A nanobody against a Hibiscus leucine-rich repeat protein

The target, from the leucine-rich repeat-containing N-terminal plant-type domain-containing protein of Hibiscus trionum: MQLSAFLFLSTMAVCMENNDDPLFQLNDDVLGLIAFKSRIKDPFSYLDSWDEDDSSSCSWRFVRCNPFNGRVLEISLNGLGLSGKIGKGLQKLKYLKVLSLVHNDFNGSIDKLGSVRTYI

The starting binder, a 123-residue nanobody: QVQLQESGGGLVQPGGSLRLSCAASGDIFIFLTPGWYRQAPGHQRELVAVKIGKRYSIYTESVKGRFTISRDNARKMVYLQMNSLKPEDTAVYYCNAQWSGFSPGDGRGYDYWGQGTQVTVSS

In silico complex, binder last:
């Protein structure tokens, strides 16, 4: 774990122990999506708003969250001219149910994501 | 589930400033993507600003550098600071909150709208 990620997680863990904290979006989902973004090419800058300094990914374009627990539920990146490899970051999205990456130029295979419905 | 109420509109001279506020109710507001839209008489409602993250916001070209959108999740508030106002900024301004990852009205999320607040820029 990088130092910045460690400090971020330590702060988030303290916040998450307050069950009704509106910051319960502070989880591994942001880190997972940033790691995923780091392995792909985005020539049209569709993902520029995905910022590791954000405390939540739920306002990011193409990301849909469960409104009651703040975890990423669905990612839809269709027809965006993306390419590169689908890295391990998506494994951090423990509540992900749908991943759609159709009409892009990704290469290679995708690691298993459990029961996630995946469209490539 | 979410109700939005705007305030802060009014009459202002060209070059003046206003700050619009939008108060949200409902716990799910913090998961939604807030924005401001406006509609002048005889025109379609148009996007003004959307707050995507802590440092990223989208603005229509005619307001860049003059308007700033911000949000306060703890208070469930969205703001629009409007500086250097021009007569063409005259419109009803609407607070909006929408599910991220999809366009408004794509059938996979819900859009919430306030009632609107009038902004009039004239001498």
């Amino acid at each position: 774990m990088q130092l910045s990620a460690f400090l971020f997680l330590s702060t988030m863990a303290v916040c998450m122990e307050n069950n009704d904290d509106p910051l319960f979006q502070l989880n591994d989902d942001v880190l997972g999506l940033i790691a995923f973004k780091s392995r792909i090419k985005d020539p049209f800058s569709y993902l520029d708003s995905w910022d590791e300094d954000d405390s939540s990914s739920c306002s990011w374009r193409f990301v849909r969250c469960n409104p009651f627990n703040g975890r990423v539920l669905e990612i839809s990146l269709n027809g965006l001219g993306l390419s590169g490899k689908i890295g391990k970051g998506l494994q951090k999205l423990k509540y992900l149910k749908v991943l759609s990456l159709v009409h892009n130029d990704f290469n290679g295979s995708i690691d298993k994501l459990g029961s996630v419905r995946t469209y490539i | 589930q979410v109700q939005l109420q705007e305030s802060g509109g009014g009459l202002v001279q060209p070059g003046g400033s206003l700050r619009l506020s939008c108060a949200a109710s409902g716990d799910i507001f913090i998961f939604l993507t807030p924005g401001w839209y406006r509609q002048a008489p005889g025109h379609q409602r148009e996007l003004v600003a959307v707050k995507i993250g802590k440092r990223y916001s989208i603005y229509t070209e005619s307001v860049k550098g003059r308007f700033t959108i911000s949000r306060d999740n703890a208070r469930k508030m969205v703001y629009l600071q409007m500086n250097s106002l021009k007569p063409e900024d005259t419109a009803v301004y609407y607070c909006n909150a929408q599910w991220s990852g999809f366009s408004p009205g794509d059938g996979r999320g819900y859009d919430y709208w306030g009632q609107g607040t009038q902004v009039t820029v004239s001498s």

The site consists mostly of target loops. An acidic stretch from Asp48 to Asp54 leads to Cys58, Ser59, Trp60, Arg61 and Phe62, then through a short strand to the loop holding Pro67 and Phe68. Numbering is sequential along each chain, and CDR1, CDR2 and CDR3 are the nanobody's binding loops. Every structure and binding change here is computed, not measured. Each variant makes replacements in the template, the best binder so far.

1. What is the verdict on Asp106Ser, in CDR3? Unfavorable: predicted binding weakens. A negative charge goes, but neither this variant nor the starting template can be placed reliably on the target, so contacts offer no explanation.

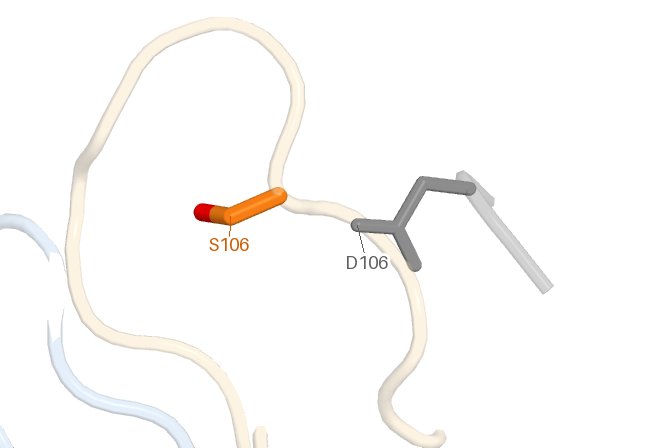
Asp106Ser, with no target residue near enough to draw; close-ups show old side chains in gray, new ones in orange and target residues in blue. Dashes in these pictures mark polar contacts in a single prediction; the text follows the consensus of the predictions, so the two can differ.

2. Would Tyr56Gly, in CDR2, be expected to raise or lower binding? Lower it, most likely. An aromatic side chain disappears, though without a dependable pose we cannot say what it touches.

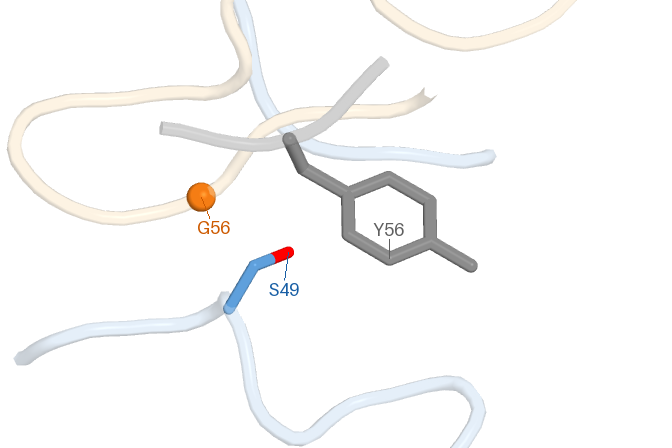
Tyr56Gly beside target Ser49.

3. Where does a variant combining Ile28Pro and Ile30Arg in CDR1, Gly53Val in CDR2 and Ser100Asp in CDR3 land? Below the template, by prediction. The pose remains uncertain, and no single replacement can take the blame.

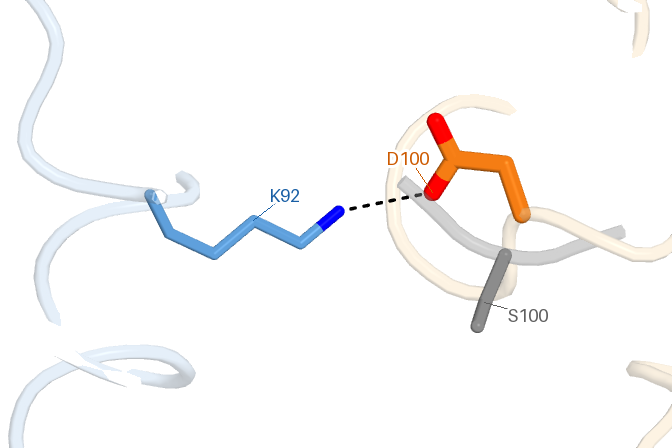
Ser100Asp with target Lys92.

4. Does Phe31Leu, in CDR1, make the binder stick better? No, modelled binding worsens. Leucine stays hydrophobic but lacks the ring, which may matter, although no trustworthy contacts show it.

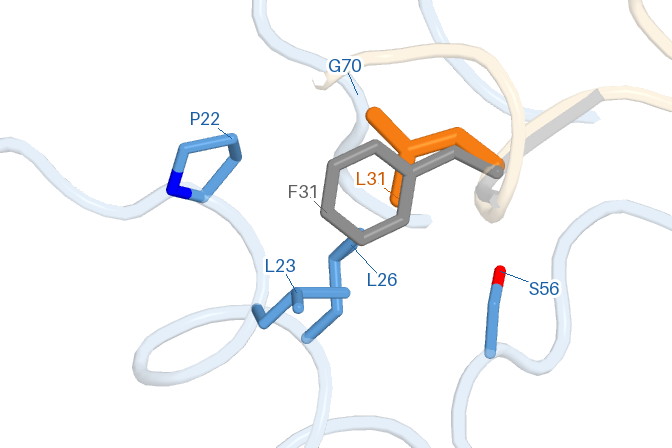
Phe31Leu with target Leu26, Ser56 and Gly70.

5. How does the nanobody bind with Phe31Ala and Thr33Leu in CDR1, Lys54Tyr in CDR2 and Arg108Gln in CDR3? More weakly than the template, as computed. The ring at 31 and two positive charges go together, and the unsettled pose leaves the cause open.

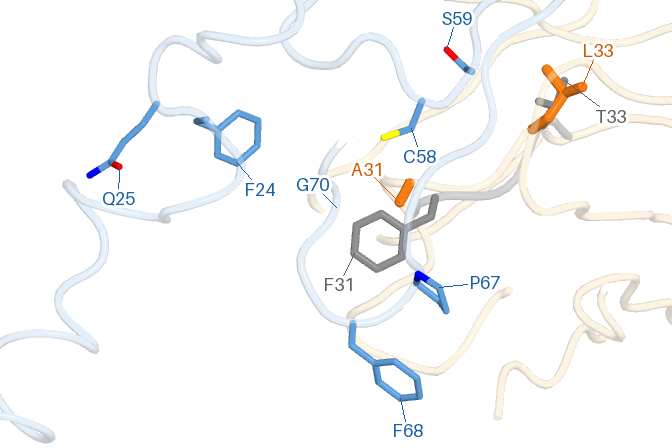
Phe31Ala and Thr33Leu with target Cys58, Ser59, Pro67 and Phe68.

6. What should we make of Ile28Tyr, in CDR1? It is unfavorable, with weaker binding predicted. A branched hydrocarbon becomes a larger, more polar ring, but neither has reliable contacts to compare.

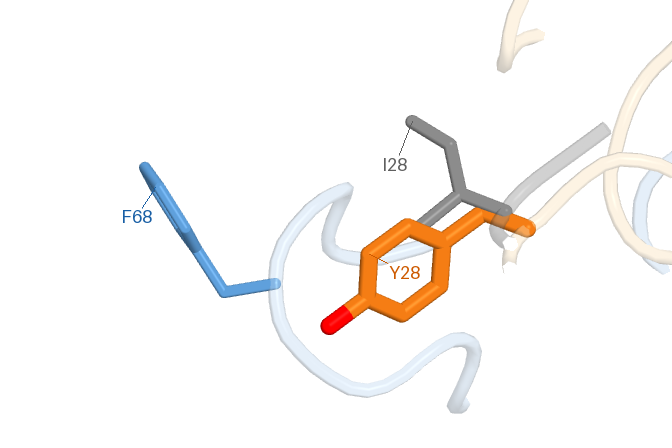
Ile28Tyr beside target Phe68.

7. Should Phe31Val with Leu32Thr, both in CDR1, raise or lower binding? The prediction is that they lower it. Both reduce hydrophobic bulk, yet the placement is again too doubtful to give a reason. The starting design remains the template.

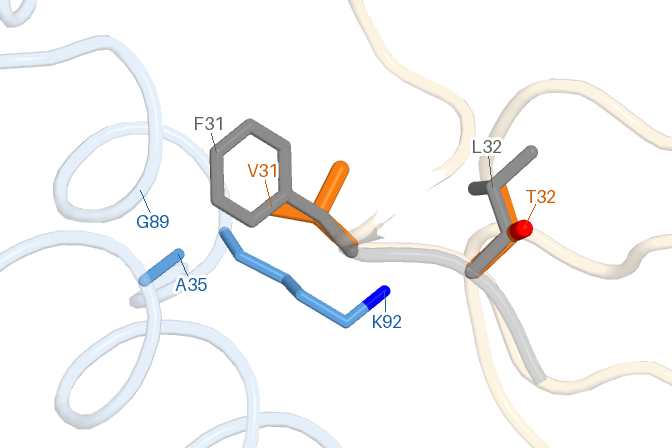
Phe31Val and Leu32Thr with target Ala35, Gly89 and Lys92.

8. Where does Ile30Arg land on its own? Above the template in predicted binding, so it is carried forward. The binder now has a credible pose, although this CDR1 arginine makes no consistent target contact. Perhaps a charge suits an exposed position better than a hydrocarbon does. The same replacement appears in variant 3, where its companions apparently mask the benefit.

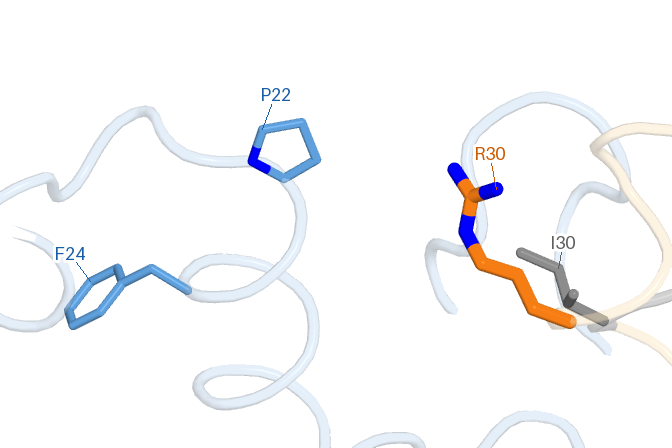
Ile30Arg with target Pro22 and Phe24.

9. Do Ile52Val and Lys54Tyr, in CDR2, improve the grip? No, computed binding is worse. In the template, Ile52 rests against target Ser49 and Trp60, while Lys54 has a backbone hydrogen bond to target Asp54. The variant loses its defined pose, possibly through thinner packing, lost positive charge beside the acidic loop, or both.

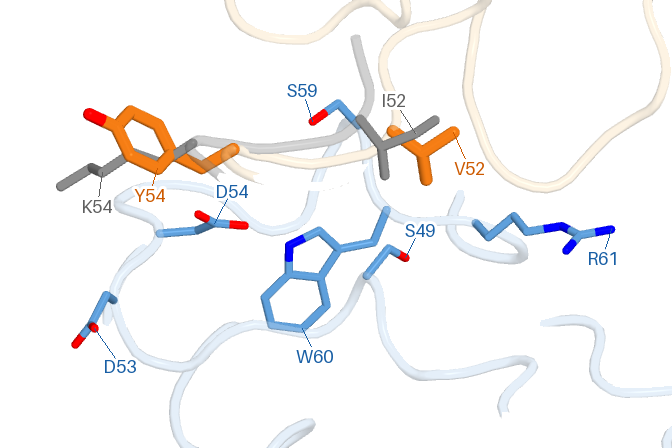
Ile52Val and Lys54Tyr with target Ser49, Asp54 and Trp60.

10. How does the CDR2 variant Lys54Arg bind? About as the template does, by prediction, and it is not kept. Arginine preserves the charge and the backbone hydrogen bond to target Asp54 but adds no salt bridge. Elsewhere, binder Phe31 loses touch with target Asn69.

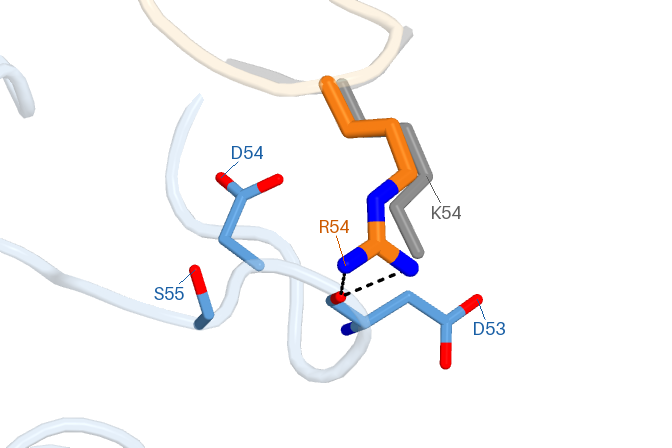
Lys54Arg with target Asp53, Asp54 and Ser55.

11. What is the verdict on Pro104Val, in CDR3? Strongly unfavorable: predicted binding is far weaker. The proline has no persistent target contact, yet the pose becomes unreliable without it. Proline restricts the backbone, so it may be holding the loop in shape.

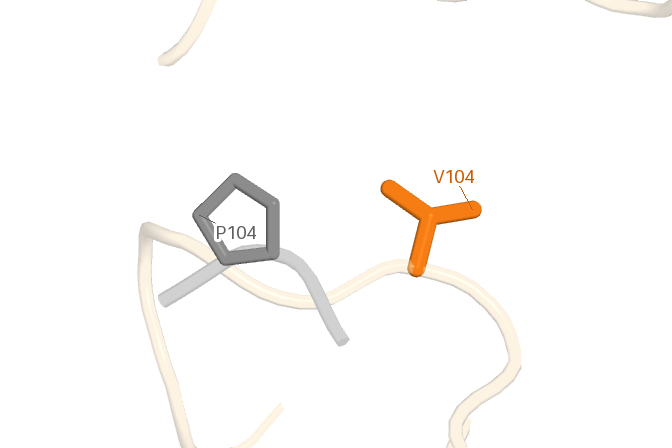
Pro104Val, with no target residue close enough to draw.

12. Would Ile52Phe, Lys54Arg and Arg55Lys in CDR2, with Trp99Ile in CDR3, be expected to raise or lower binding? Raise it, most likely, and all four enter the template. Position 52 moves from target Ser49 and Trp60 to Arg61, whose flat, charged group suits an aromatic partner. Arg54 adds salt bridges to target Asp53 and Asp54, while Lys55 keeps the bridge to Asp51 but gives up Asp53. Ile99 meets target Pro67 as tryptophan does. Binder Gly53 also gains hydrogen bonding to target Ser59, and binder Phe31 reaches Cys58. The credit belongs to the set.

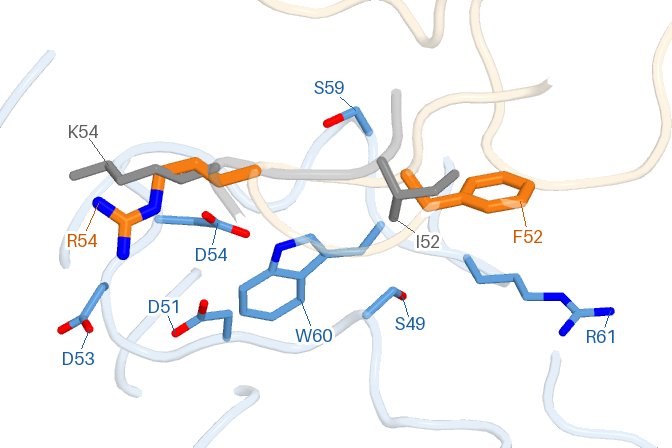
Lys54Arg and Ile52Phe with target Asp53, Asp54, Ser59 and Arg61.

13. Where does Phe31Lys in CDR1 with Ser100Tyr in CDR3 land? Far below the template, as modelled. Phe31 nestles among target Leu26, Cys58, Pro67, Asn69 and Gly70, and Ser100 lies against target Arg64, whereas the variant has no settled pose. A charge in a largely nonpolar patch could be responsible, as could crowding at 100.

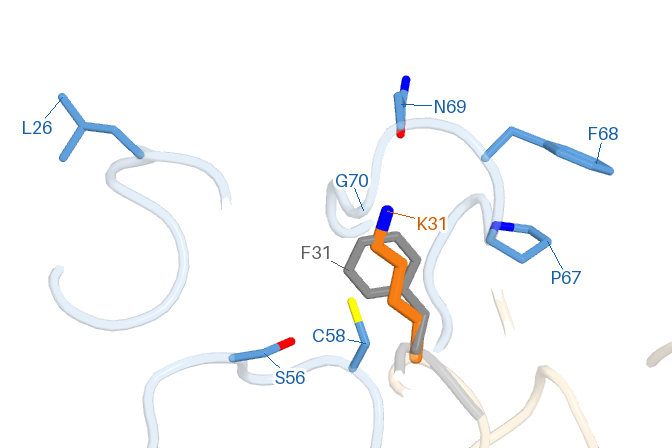
Phe31Lys with target Leu26, Cys58, Pro67, Asn69 and Gly70.

14. Does Ser100Gly make the binder stick better? Yes, predicted binding improves, and the template takes it. Serine presses against target Arg64, while glycine only grazes Cys58, Val63 and Arg64. The gain may come from giving CDR3 room or backbone freedom beside the target's strand.

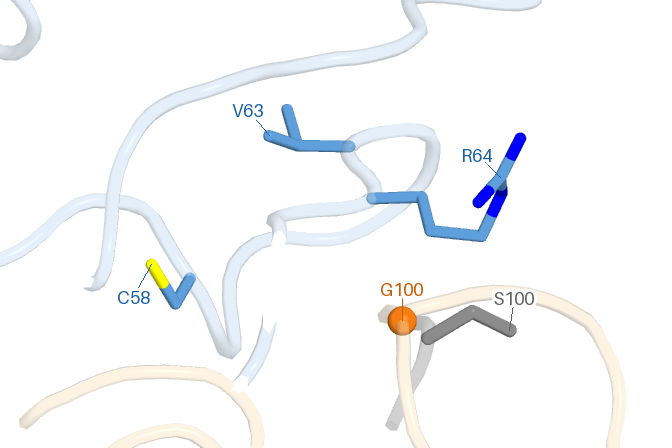
Ser100Gly with target Cys58, Val63 and Arg64.

15. How does Thr33Ser, in CDR1, compare with the template? It is predicted to bind more weakly. Packing against target Ser59 gives way to a hydrogen bond with its backbone, and the pose shifts. Binder Arg30 gains a salt bridge to target Asp21, but Phe31 loses target Asn69, Arg54 its bridge to Asp53, and Gly101 its backbone bond to Phe62. Threonine's methyl group may help seat the whole binder.

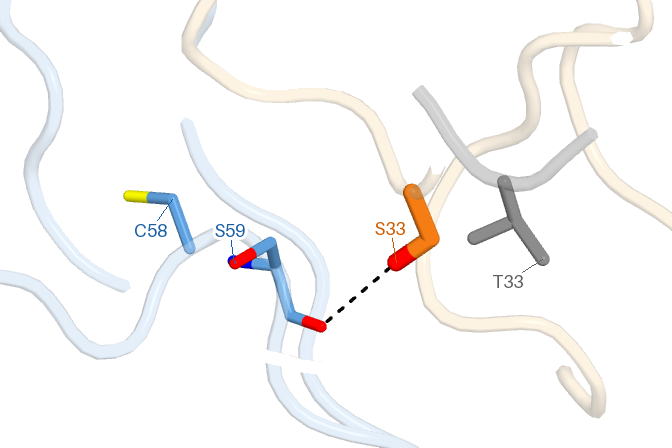
Thr33Ser with target Cys58 and Ser59.

16. What is the verdict on Phe52Ile with Arg54Lys, restoring two original CDR2 residues? Unfavorable: weaker binding is expected. Position 52 trades target Arg61 for Trp60, position 54 loses its salt bridges, and Gly53 loses its bonds to target Ser59. New contacts, including binder Leu32 with Ser59 and Lys55 with Asp53, apparently do not compensate. The pair matters, and the neutral variant 10 suggests that phenylalanine either contributes more or enables the arginine's bridges.

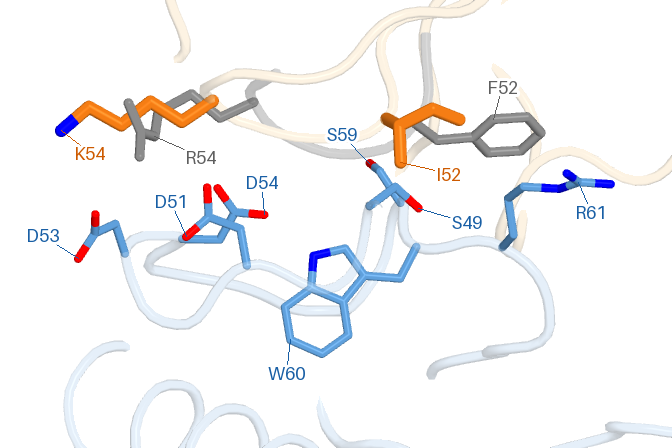
Arg54Lys and Phe52Ile with target Asp53, Asp54, Trp60 and Arg61.

17. On the present template, would Tyr56Gly be expected to raise or lower binding? Raise it, most likely, and it is kept. Tyrosine leans on target Asp48, Ser49 and Arg61, while glycine just brushes Ser49. Binder Arg54 exchanges its salt bridge with target Asp54 for packing. These contacts do not explain the gain, though CDR2 may settle more easily. The same replacement loses in variant 2, so its effect appears to depend on the surrounding sequence.

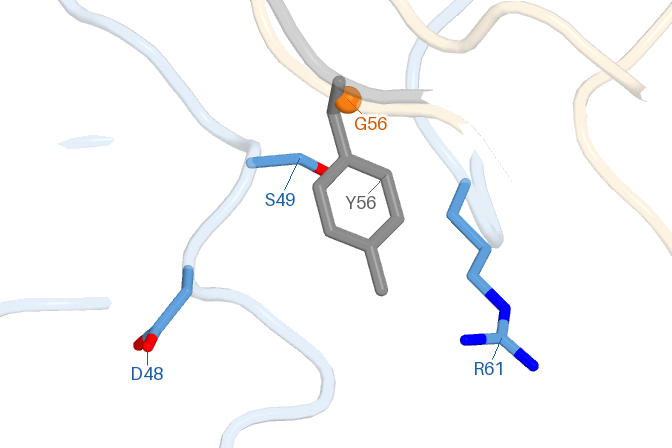
Tyr56Gly with target Asp48, Ser49 and Arg61.

18. Where does Gly101Met with Asp111Ser, both in CDR3, land? Above the template, by prediction, and both are kept. Position 101 retains its backbone bond to target Phe62 but loses that to Val63, and neither residue at 111 holds a target contact. Binder Phe102 gains a backbone hydrogen bond to target Arg61, which Pro104 now also touches, while Thr33 leaves target Ser59. A reseated loop or less negative charge near an acidic site might help, but the two replacements cannot be separated.

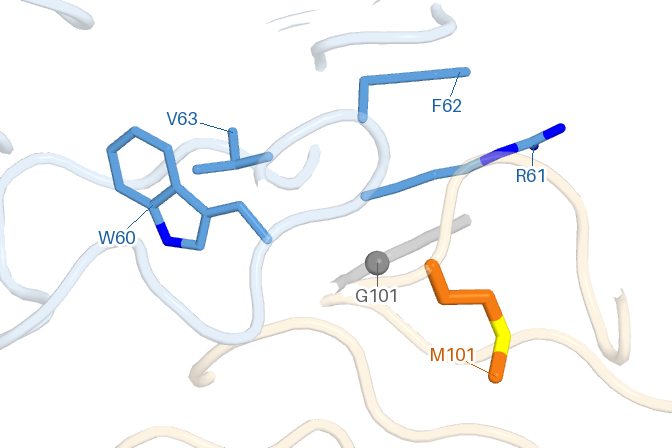
Gly101Met with target Trp60, Arg61, Phe62 and Val63.

Variant 18 is the best design overall, with a confidently modelled interface and far better predicted binding than the start: QVQLQESGGGLVQPGGSLRLSCAASGDIFRFLTPGWYRQAPGHQRELVAVKFGRKGSIYTESVKGRFTISRDNARKMVYLQMNSLKPEDTAVYYCNAQIGMFSPGDGRGYSYWGQGTQVTVSS

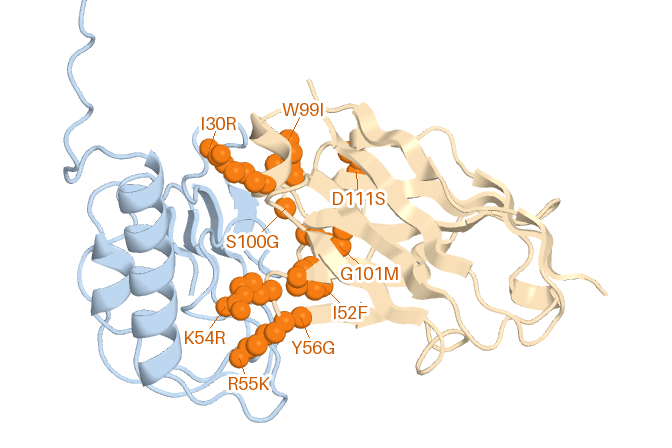
The final complex, with the target pale blue, the binder pale orange and side chains that differ from the start as orange spheres.

So what does this target want? The predictions favor an aromatic anchor in each binder loop: Phe31 in the patch around target Leu26, Cys58 and Pro67, Phe52 against target Arg61, and Phe102 across target Phe62, Val63, Arg64, Glu74 and Ser76. Nonpolar binder residues support them, with Ile28 and Ile99 at Pro67, and Ile58 and Pro104 at Arg61. Phe102 and Ile58 are never varied, so their case rests on contacts alone.

The predictions also favor positive side chains at binder 54 and 55, facing the acidic loop, and backbone hydrogen bonds from binder 53, 101 and 102 to target Ser59, Phe62 and Arg61, respectively. They prefer arginine at 30, glycine at 100 and, once the other replacements are in place, glycine at 56. They argue against removing the ring at 31, trimming Thr33 or replacing Pro104, and against assuming that a residue without target contacts is free to change.